# Reading a nanobody interface on a family 113 glycoside hydrolase

A loop tryptophan stood out at this site, between a strand and a helical patch of a Streptomyces family 113 glycoside hydrolase.

Target: MDVIGIDAYWPLSEAPTRDTARLRRAWQPIRQELAAFARAQDRRVLFTEAGYVSQRGATTAPYSWTVSREPAPDEQAAAYRALLDSFTGRDWWAGVCWWMWDDWPDSGETPARLAYTPHGKPAEAVLREKWGAAQGTR

Starting nanobody: QVQLQESGGGLVQPGGSLRLSCAASGSIYSLTDMGWYRQAPGKQREPVAISFFGFFSKYAEPVKGRFTISRDNAQNKVYLQMNSLKPEDTAVYYCWLRSVVGGRESWGQGTQVTVSS

Structure prediction before any mutation:
Amino acid sequence: MDVIGIDAYWPLSEAPTRDTARLRRAWQPIRQELAAFARAQDRRVLFTEAGYVSQRGATTAPYSWTVSREPAPDEQAAAYRALLDSFTGRDWWAGVCWWMWDDWPDSGETPARLAYTPHGKPAEAVLREKWGAAQGTR
Amino acid sequence: QVQLQESGGGLVQPGGSLRLSCAASGSIYSLTDMGWYRQAPGKQREPVAISFFGFFSKYAEPVKGRFTISRDNAQNKVYLQMNSLKPEDTAVYYCWLRSVVGGRESWGQGTQVTVSS
Repeated sequence: MDVIGIDAYWPLSEAPTRDTARLRRAWQPIRQELAAFARAQDRRVLFTEAGYVSQRGATTAPYSWTVSREPAPDEQAAAYRALLDSFTGRDWWAGVCWWMWDDWPDSGETPARLAYTPHGKPAEAVLREKWGAAQGTR
Repeated sequence: QVQLQESGGGLVQPGGSLRLSCAASGSIYSLTDMGWYRQAPGKQREPVAISFFGFFSKYAEPVKGRFTISRDNAQNKVYLQMNSLKPEDTAVYYCWLRSVVGGRESWGQGTQVTVSS
């Protein structure tokens, strides 16, 4: 396996946003640095973890399980779309493994409607639209 | 292995300024998050400012507008400019680095900042 694994939880905005174009612009310099890194290593890059809670502000702190407690499934979906739009089809990008994809409804500490799982949320539709092009396989 | 070396701590009067510096050496990929944490006596270590790989920085609420993080990627250094210092800023300040590949964290030994009349 000739890939380098990276957990991709970098902030994309200073404030909550569901503006996919703004989020794609935030990805541009990150993508440029990762492309240069992949070339230098002569390896492909796999996002071994990435994800966004369905809470207002998820794009400002994607590594956080609790950002605002305000439901924002559309912000989550915009973040999923912006990532996939930015990386799908690049020959050095091996895909993404979404964090907590298999999460179960109401896991106890964070209700499913506020959690990373895209299941039953607009982000799931984004993933179905992008199926096959965005997923990394091991 | 990454080694972190801090400098710039000291004693300063309220309202004063200090600039902390941290140099990273050793086996570093170019992709790092760097930043500063602090620990006051009797308190948990807390993040102060983080310069994420690339382009965003995050600040703890008590320091927003007063502290500025910056980095020199060519020299693998990170800086914390601390202005308008308050007694509440008194703490040991630790340089912190996380390698984006593998997620490994490294910590400096800390530098004392004391804000007192």

Every structure and outcome here came from a prediction model, with nothing measured at the bench. Numbering is sequential along each chain and follows no antibody scheme. Each round made swaps in the template, meaning the best design so far.

## The helical patch and the strand

Round 1 checked L31I and F53L in silico, and they looked like a binding upgrade. In CDR1, Ile31 kept leucine's contact with target Phe37 and added Ile6 and Leu34. In CDR2, Leu53 stayed against target Trp10 but traded Glu33 and Leu34 for Ile30. Binder Asp33 also gained a hydrogen bond to Trp10. The reshaped side chains may have fitted this greasy patch better, and both entered the template.

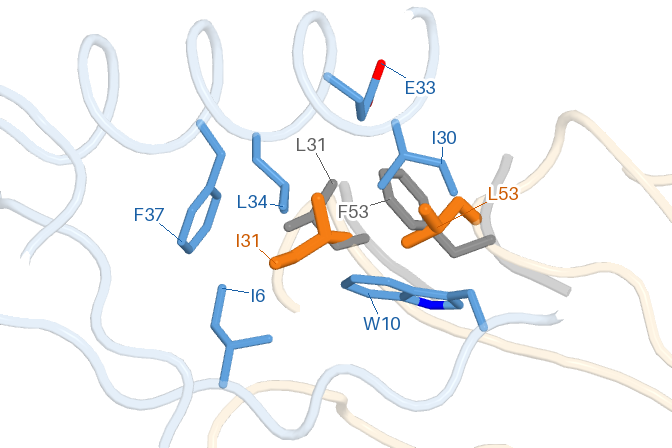
L31I and F53L near target Ile6, Trp10, Leu34 and Phe37, with old side chains gray, new ones orange and target residues blue. Throughout, dashed lines are the polar contacts of just the one model drawn; the text follows the consensus of the predictions, so the two can differ.

Round 2 was K58S with V100L; relative to the template, predicted binding deteriorated. Ser58 in CDR2 lost lysine's hydrogen bond to the target's Thr60 backbone, presumably for lack of reach. Leu100 in CDR3 kept target Trp10 but lost Ile6 and a backbone hydrogen bond with Asp7.

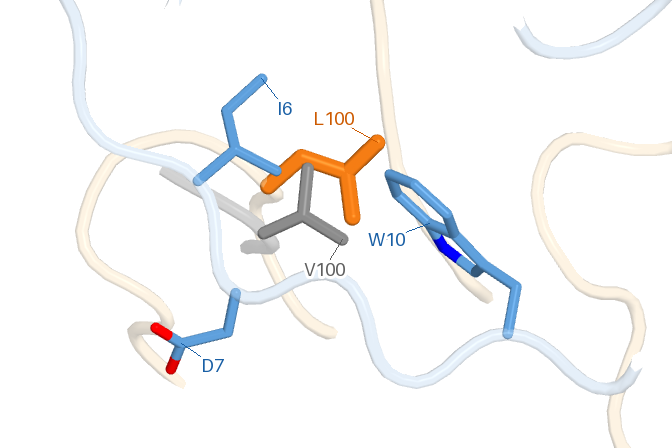
V100L with target Ile6, Asp7 and Trp10.

What R98T and G102D did in round 3, basically, was sharply reduce modelled binding. These CDR3 positions had only grazed target Asp7 and Gly5, respectively, and now had no stable partner. Such faint contacts hardly explained the drop; added negative charge or altered loop shape might have.

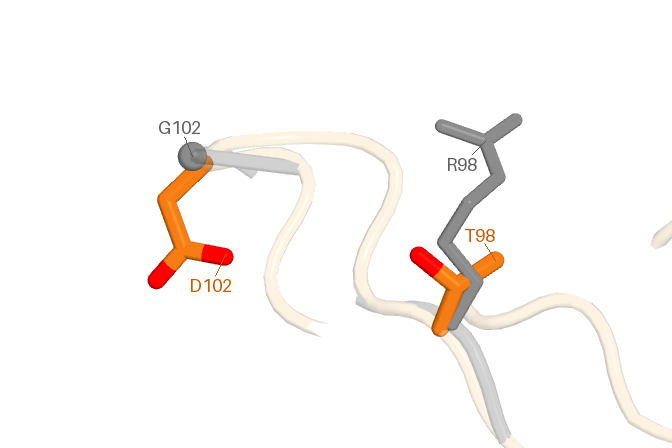
R98T and G102D, with the old binder laid onto the new pose.

Round 4 put S30L and G103L through the model, and they looked like a major downgrade. Binder Ser30 had brushed target Phe37, and Gly103 had brushed Asp7. With leucines there, the nanobody could not be placed reliably, perhaps because of their greasy bulk.

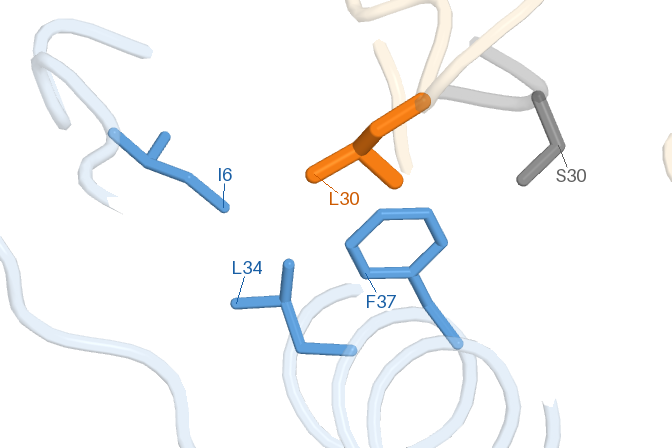
S30L with target Ile6, Leu34 and Phe37.

## Around the tryptophan loop

With F56L and G103N in round 5, expected binding stayed about the same. Leu56 in CDR2 kept target Ile30 but lost the ring's contacts with Trp10 and Pro11, while Asn103 gained a hydrogen bond to target Asp7. The effects may have cancelled, and the template stood.

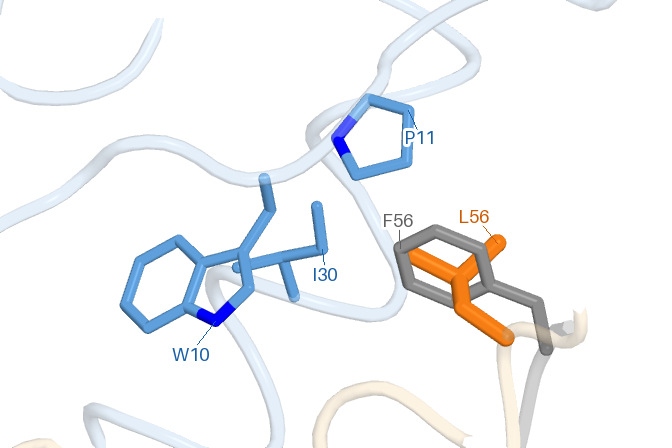
F56L with target Trp10, Pro11 and Ile30.

Round 6's swaps, Y29I and F52H, cut predicted binding heavily. Binder Tyr29 had rested against target Phe37 and Gln41, and Phe52 against Trp10 and Pro11. No trustworthy arrangement emerged, so losing one ring and making the other more polar were both suspects.

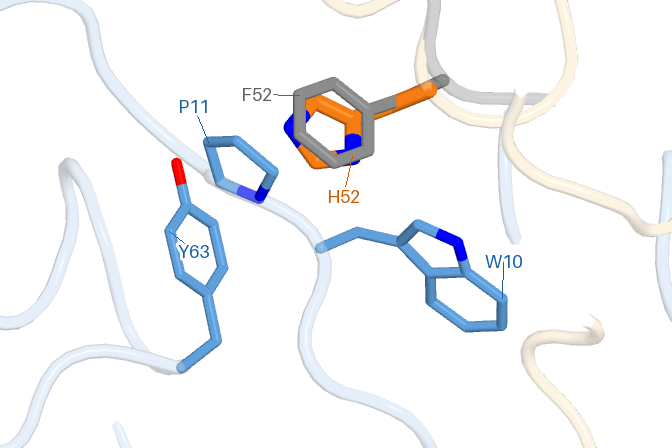
F52H laid onto the earlier pose, with target Trp10, Pro11 and Tyr63.

Checked computationally, round 7's K58T and V100L looked like a downgrade. Thr58 lost the bond to target Thr60, Leu100 again gave up target Ile6 and Asp7, and binder Asp33 let go of Trp10. The repeat suggested that compact valine suited the strand, although V100L was never tried with Lys58 intact.

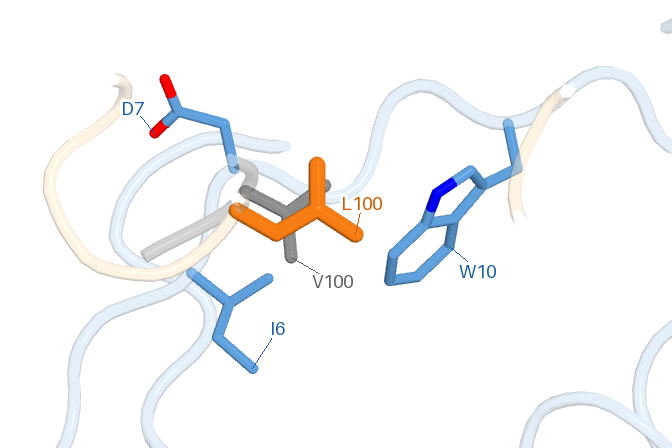
V100L beside target Ile6, Asp7 and Trp10.

Round 8 was F52Y with F55G; against the template, computed binding improved. Tyr52 kept the ring contacts with target Trp10 and Pro11, while Gly55 gave up phenylalanine's hold on Pro29, Ile30 and Glu33. Next door, binder Gly54 gained a backbone hydrogen bond to target Glu33, and Leu53 moved from Ile30 to Glu33 and Leu34. Shedding a ring may have let CDR2 settle against the helix, though neither swap was tested alone. Both joined the template.

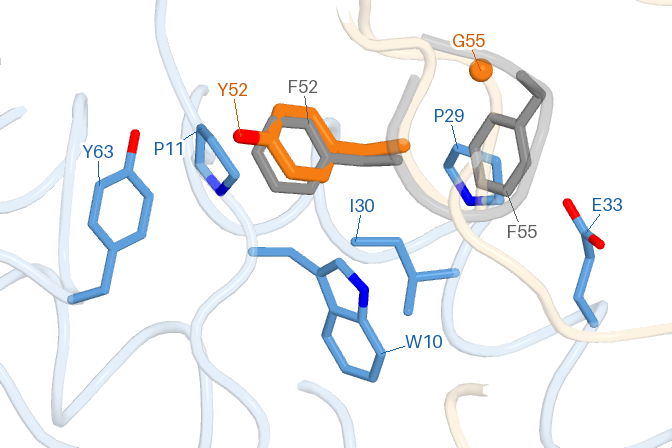
F52Y and F55G with target Trp10, Pro11, Pro29, Ile30 and Glu33.

What D33S and V100I did in round 9 was greatly weaken predicted binding. Ser33 in CDR1 lost the hydrogen bond to target Trp10, whose ring NH is a natural partner for aspartate. Ile100 kept target Ile6 but left Trp10 for Phe37. Binder Tyr52 also came off Trp10, so a loosened grip on that residue seemed the likely cost.

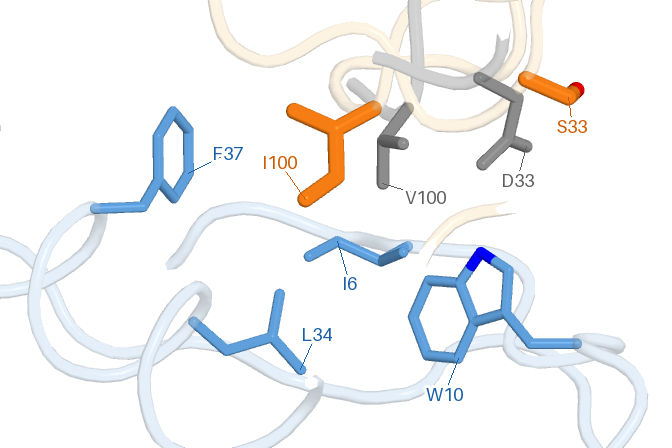
D33S and V100I with target Ile6, Trp10, Leu34 and Phe37.

## The flanks under CDR3 and CDR2

Round 10 checked R98F and V101G in silico, and they looked like a step down. Phe98 lost arginine's light touch on target Asp7 and Trp10, and Gly101 had no side chain to cover Ile4 and Phe37 as valine had. The nanobody shifted, and new CDR1 contacts apparently failed to make up the difference.

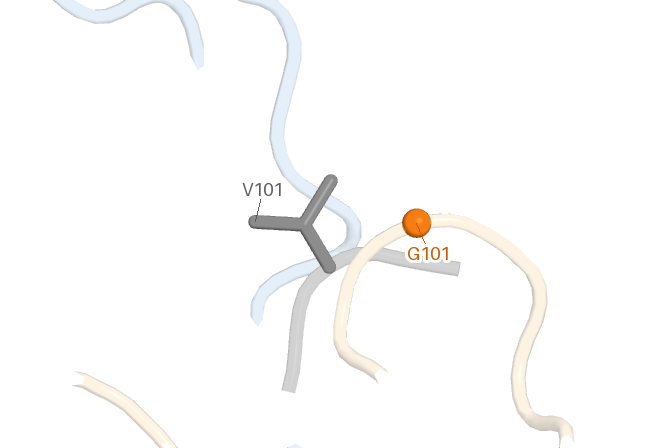
V101G, with the old binder laid onto the new pose.

For F56W and K58M in round 11, modelled binding deteriorated. Trp56 met the same target residues as phenylalanine: Pro11, Ser13 and Glu14. Met58, lacking lysine's amine, lost the hydrogen bonds to target Thr60 and Tyr63, which seemed the likelier cause.

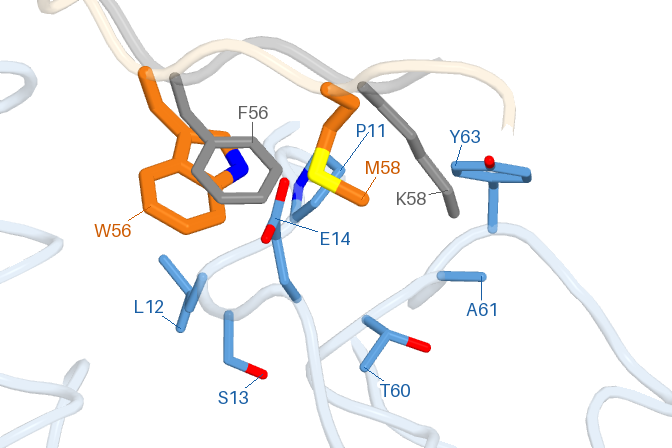
F56W and K58M with target Pro11, Ser13, Glu14, Thr60 and Tyr63.

In round 12, L53G and G54Q reduced expected binding drastically and left the nanobody's position uncertain. Leu53 had lain against target Trp10, Glu33 and Leu34, with Gly54's backbone bonded to Glu33. The pair probably removed useful nonpolar surface while constraining the turn.

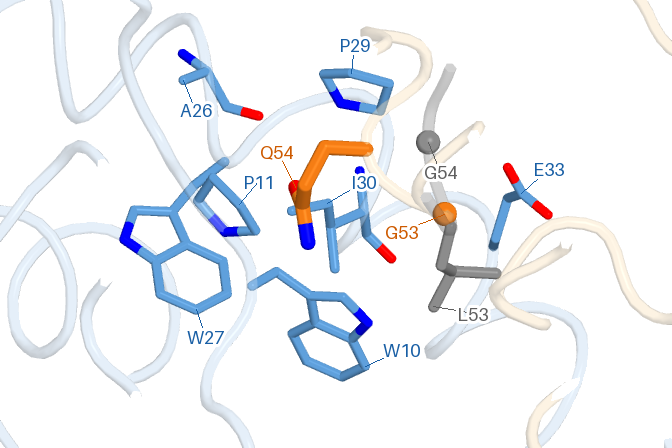
L53G and G54Q laid onto the earlier pose, with target Trp10, Ile30 and Glu33.

Run through the model, round 13's Y52I and K58R looked like a severe downgrade. Yet Ile52 still met target Trp10 and Pro11, and Arg58 still bonded to Thr60. The bond to target Tyr63 vanished, as did binder Phe56's contacts with Ser13 and Glu14, but that only partly explained so large a drop.

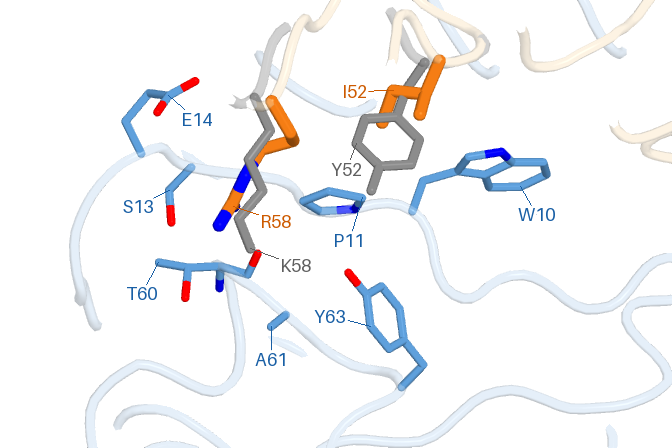
Y52I and K58R with target Trp10, Pro11, Thr60 and Tyr63.

## CDR1 and its neighbours along the helix

Round 14 was Y29I with D33G; predicted binding fell far below the template's, and no dependable complex emerged. The swaps removed the ring that met target Phe37 and the carboxylate that bonded to Trp10. Either loss could have mattered.

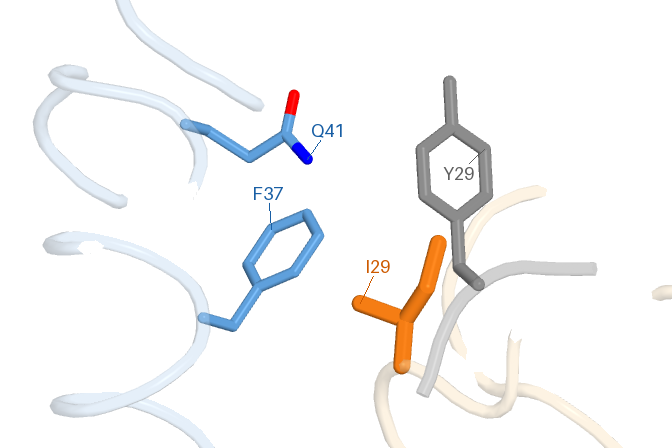
Y29I with target Phe37 and Gln41.

What I31F and V101L did in round 15 was slash computed binding. Both original side chains had touched target Phe37, with Val101 also reaching Ile4. Larger replacements may have crowded that shared spot, but the placement was too uncertain to tell.

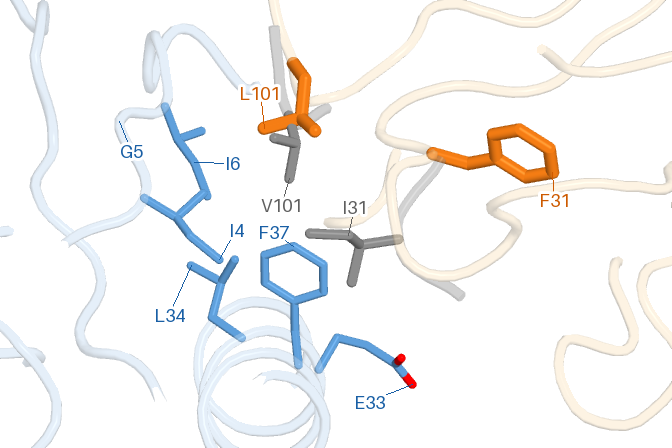
I31F and V101L with target Ile4, Ile6, Leu34 and Phe37.

Round 16 checked D33V and F56N in silico, and they looked like a big downgrade. Val33 could not hydrogen-bond to target Trp10. Asn56 found a bond to the target's Pro11 backbone but left Ser13 and Glu14. Binder Tyr52 lost Trp10 too, as in round 9, hinting that Asp33 helped organize its surroundings.

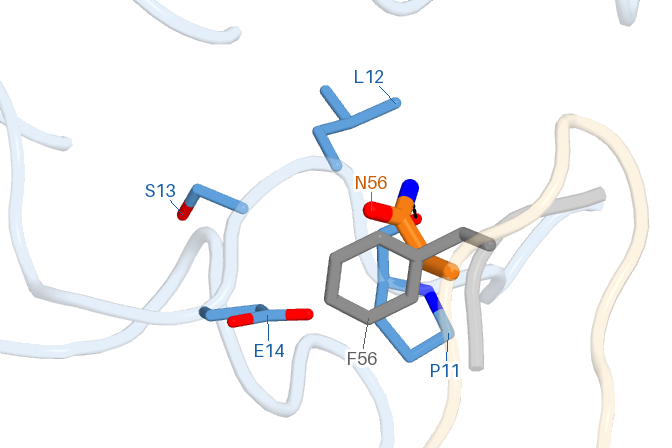
F56N with target Pro11, Leu12, Ser13 and Glu14.

With G54H and R98K in round 17, modelled binding deteriorated steeply, leaving no credible placement. Gly54 had bonded to target Glu33, while Arg98 had only skimmed Asp7 and Trp10. The turn may have needed glycine's flexibility, or arginine may have supported CDR3 through more than charge.

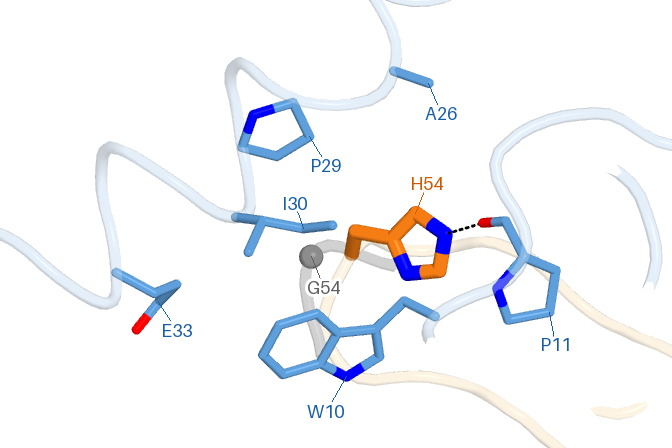
G54H with target Trp10, Pro29, Ile30 and Glu33.

## The whole interface

The best design was the round 8 template, carrying L31I, F52Y, F53L and F55G. It was predicted to bind far better than the start, with moderate confidence in its interface.

Final nanobody: QVQLQESGGGLVQPGGSLRLSCAASGSIYSITDMGWYRQAPGKQREPVAISYLGGFSKYAEPVKGRFTISRDNAQNKVYLQMNSLKPEDTAVYYCWLRSVVGGRESWGQGTQVTVSS

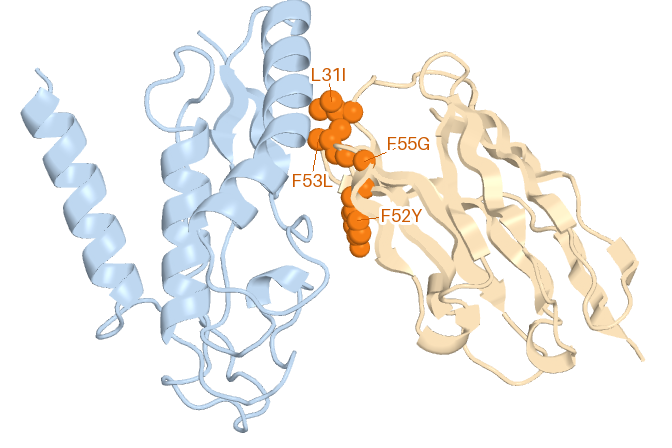
The final complex, with the target pale blue, the binder pale orange and side chains that differ from the start as orange spheres.

Swaps came in pairs, so single-position preferences remained inferences. The predictions favored surrounding target Trp10 with a hydrogen-bond acceptor at binder position 33, an aromatic ring at 52, leucine at 53 and valine at 100. Around target Phe37, they favored the binder's Tyr29 ring and the compact, branched Ile31 and Val101.

In CDR2, they favored glycines at 54 and 55 beside the helix, and lysine at 58 to reach target Thr60 and Tyr63. Binder Phe56 suited the loop around target Pro11, though leucine was tolerated alongside G103N in an earlier template.

The changes to avoid, by these predictions, were removing the hydrogen bonds of Asp33 or Lys58, enlarging the CDR3 valines, and replacing Gly54 or Arg98, however little that arginine appeared to touch.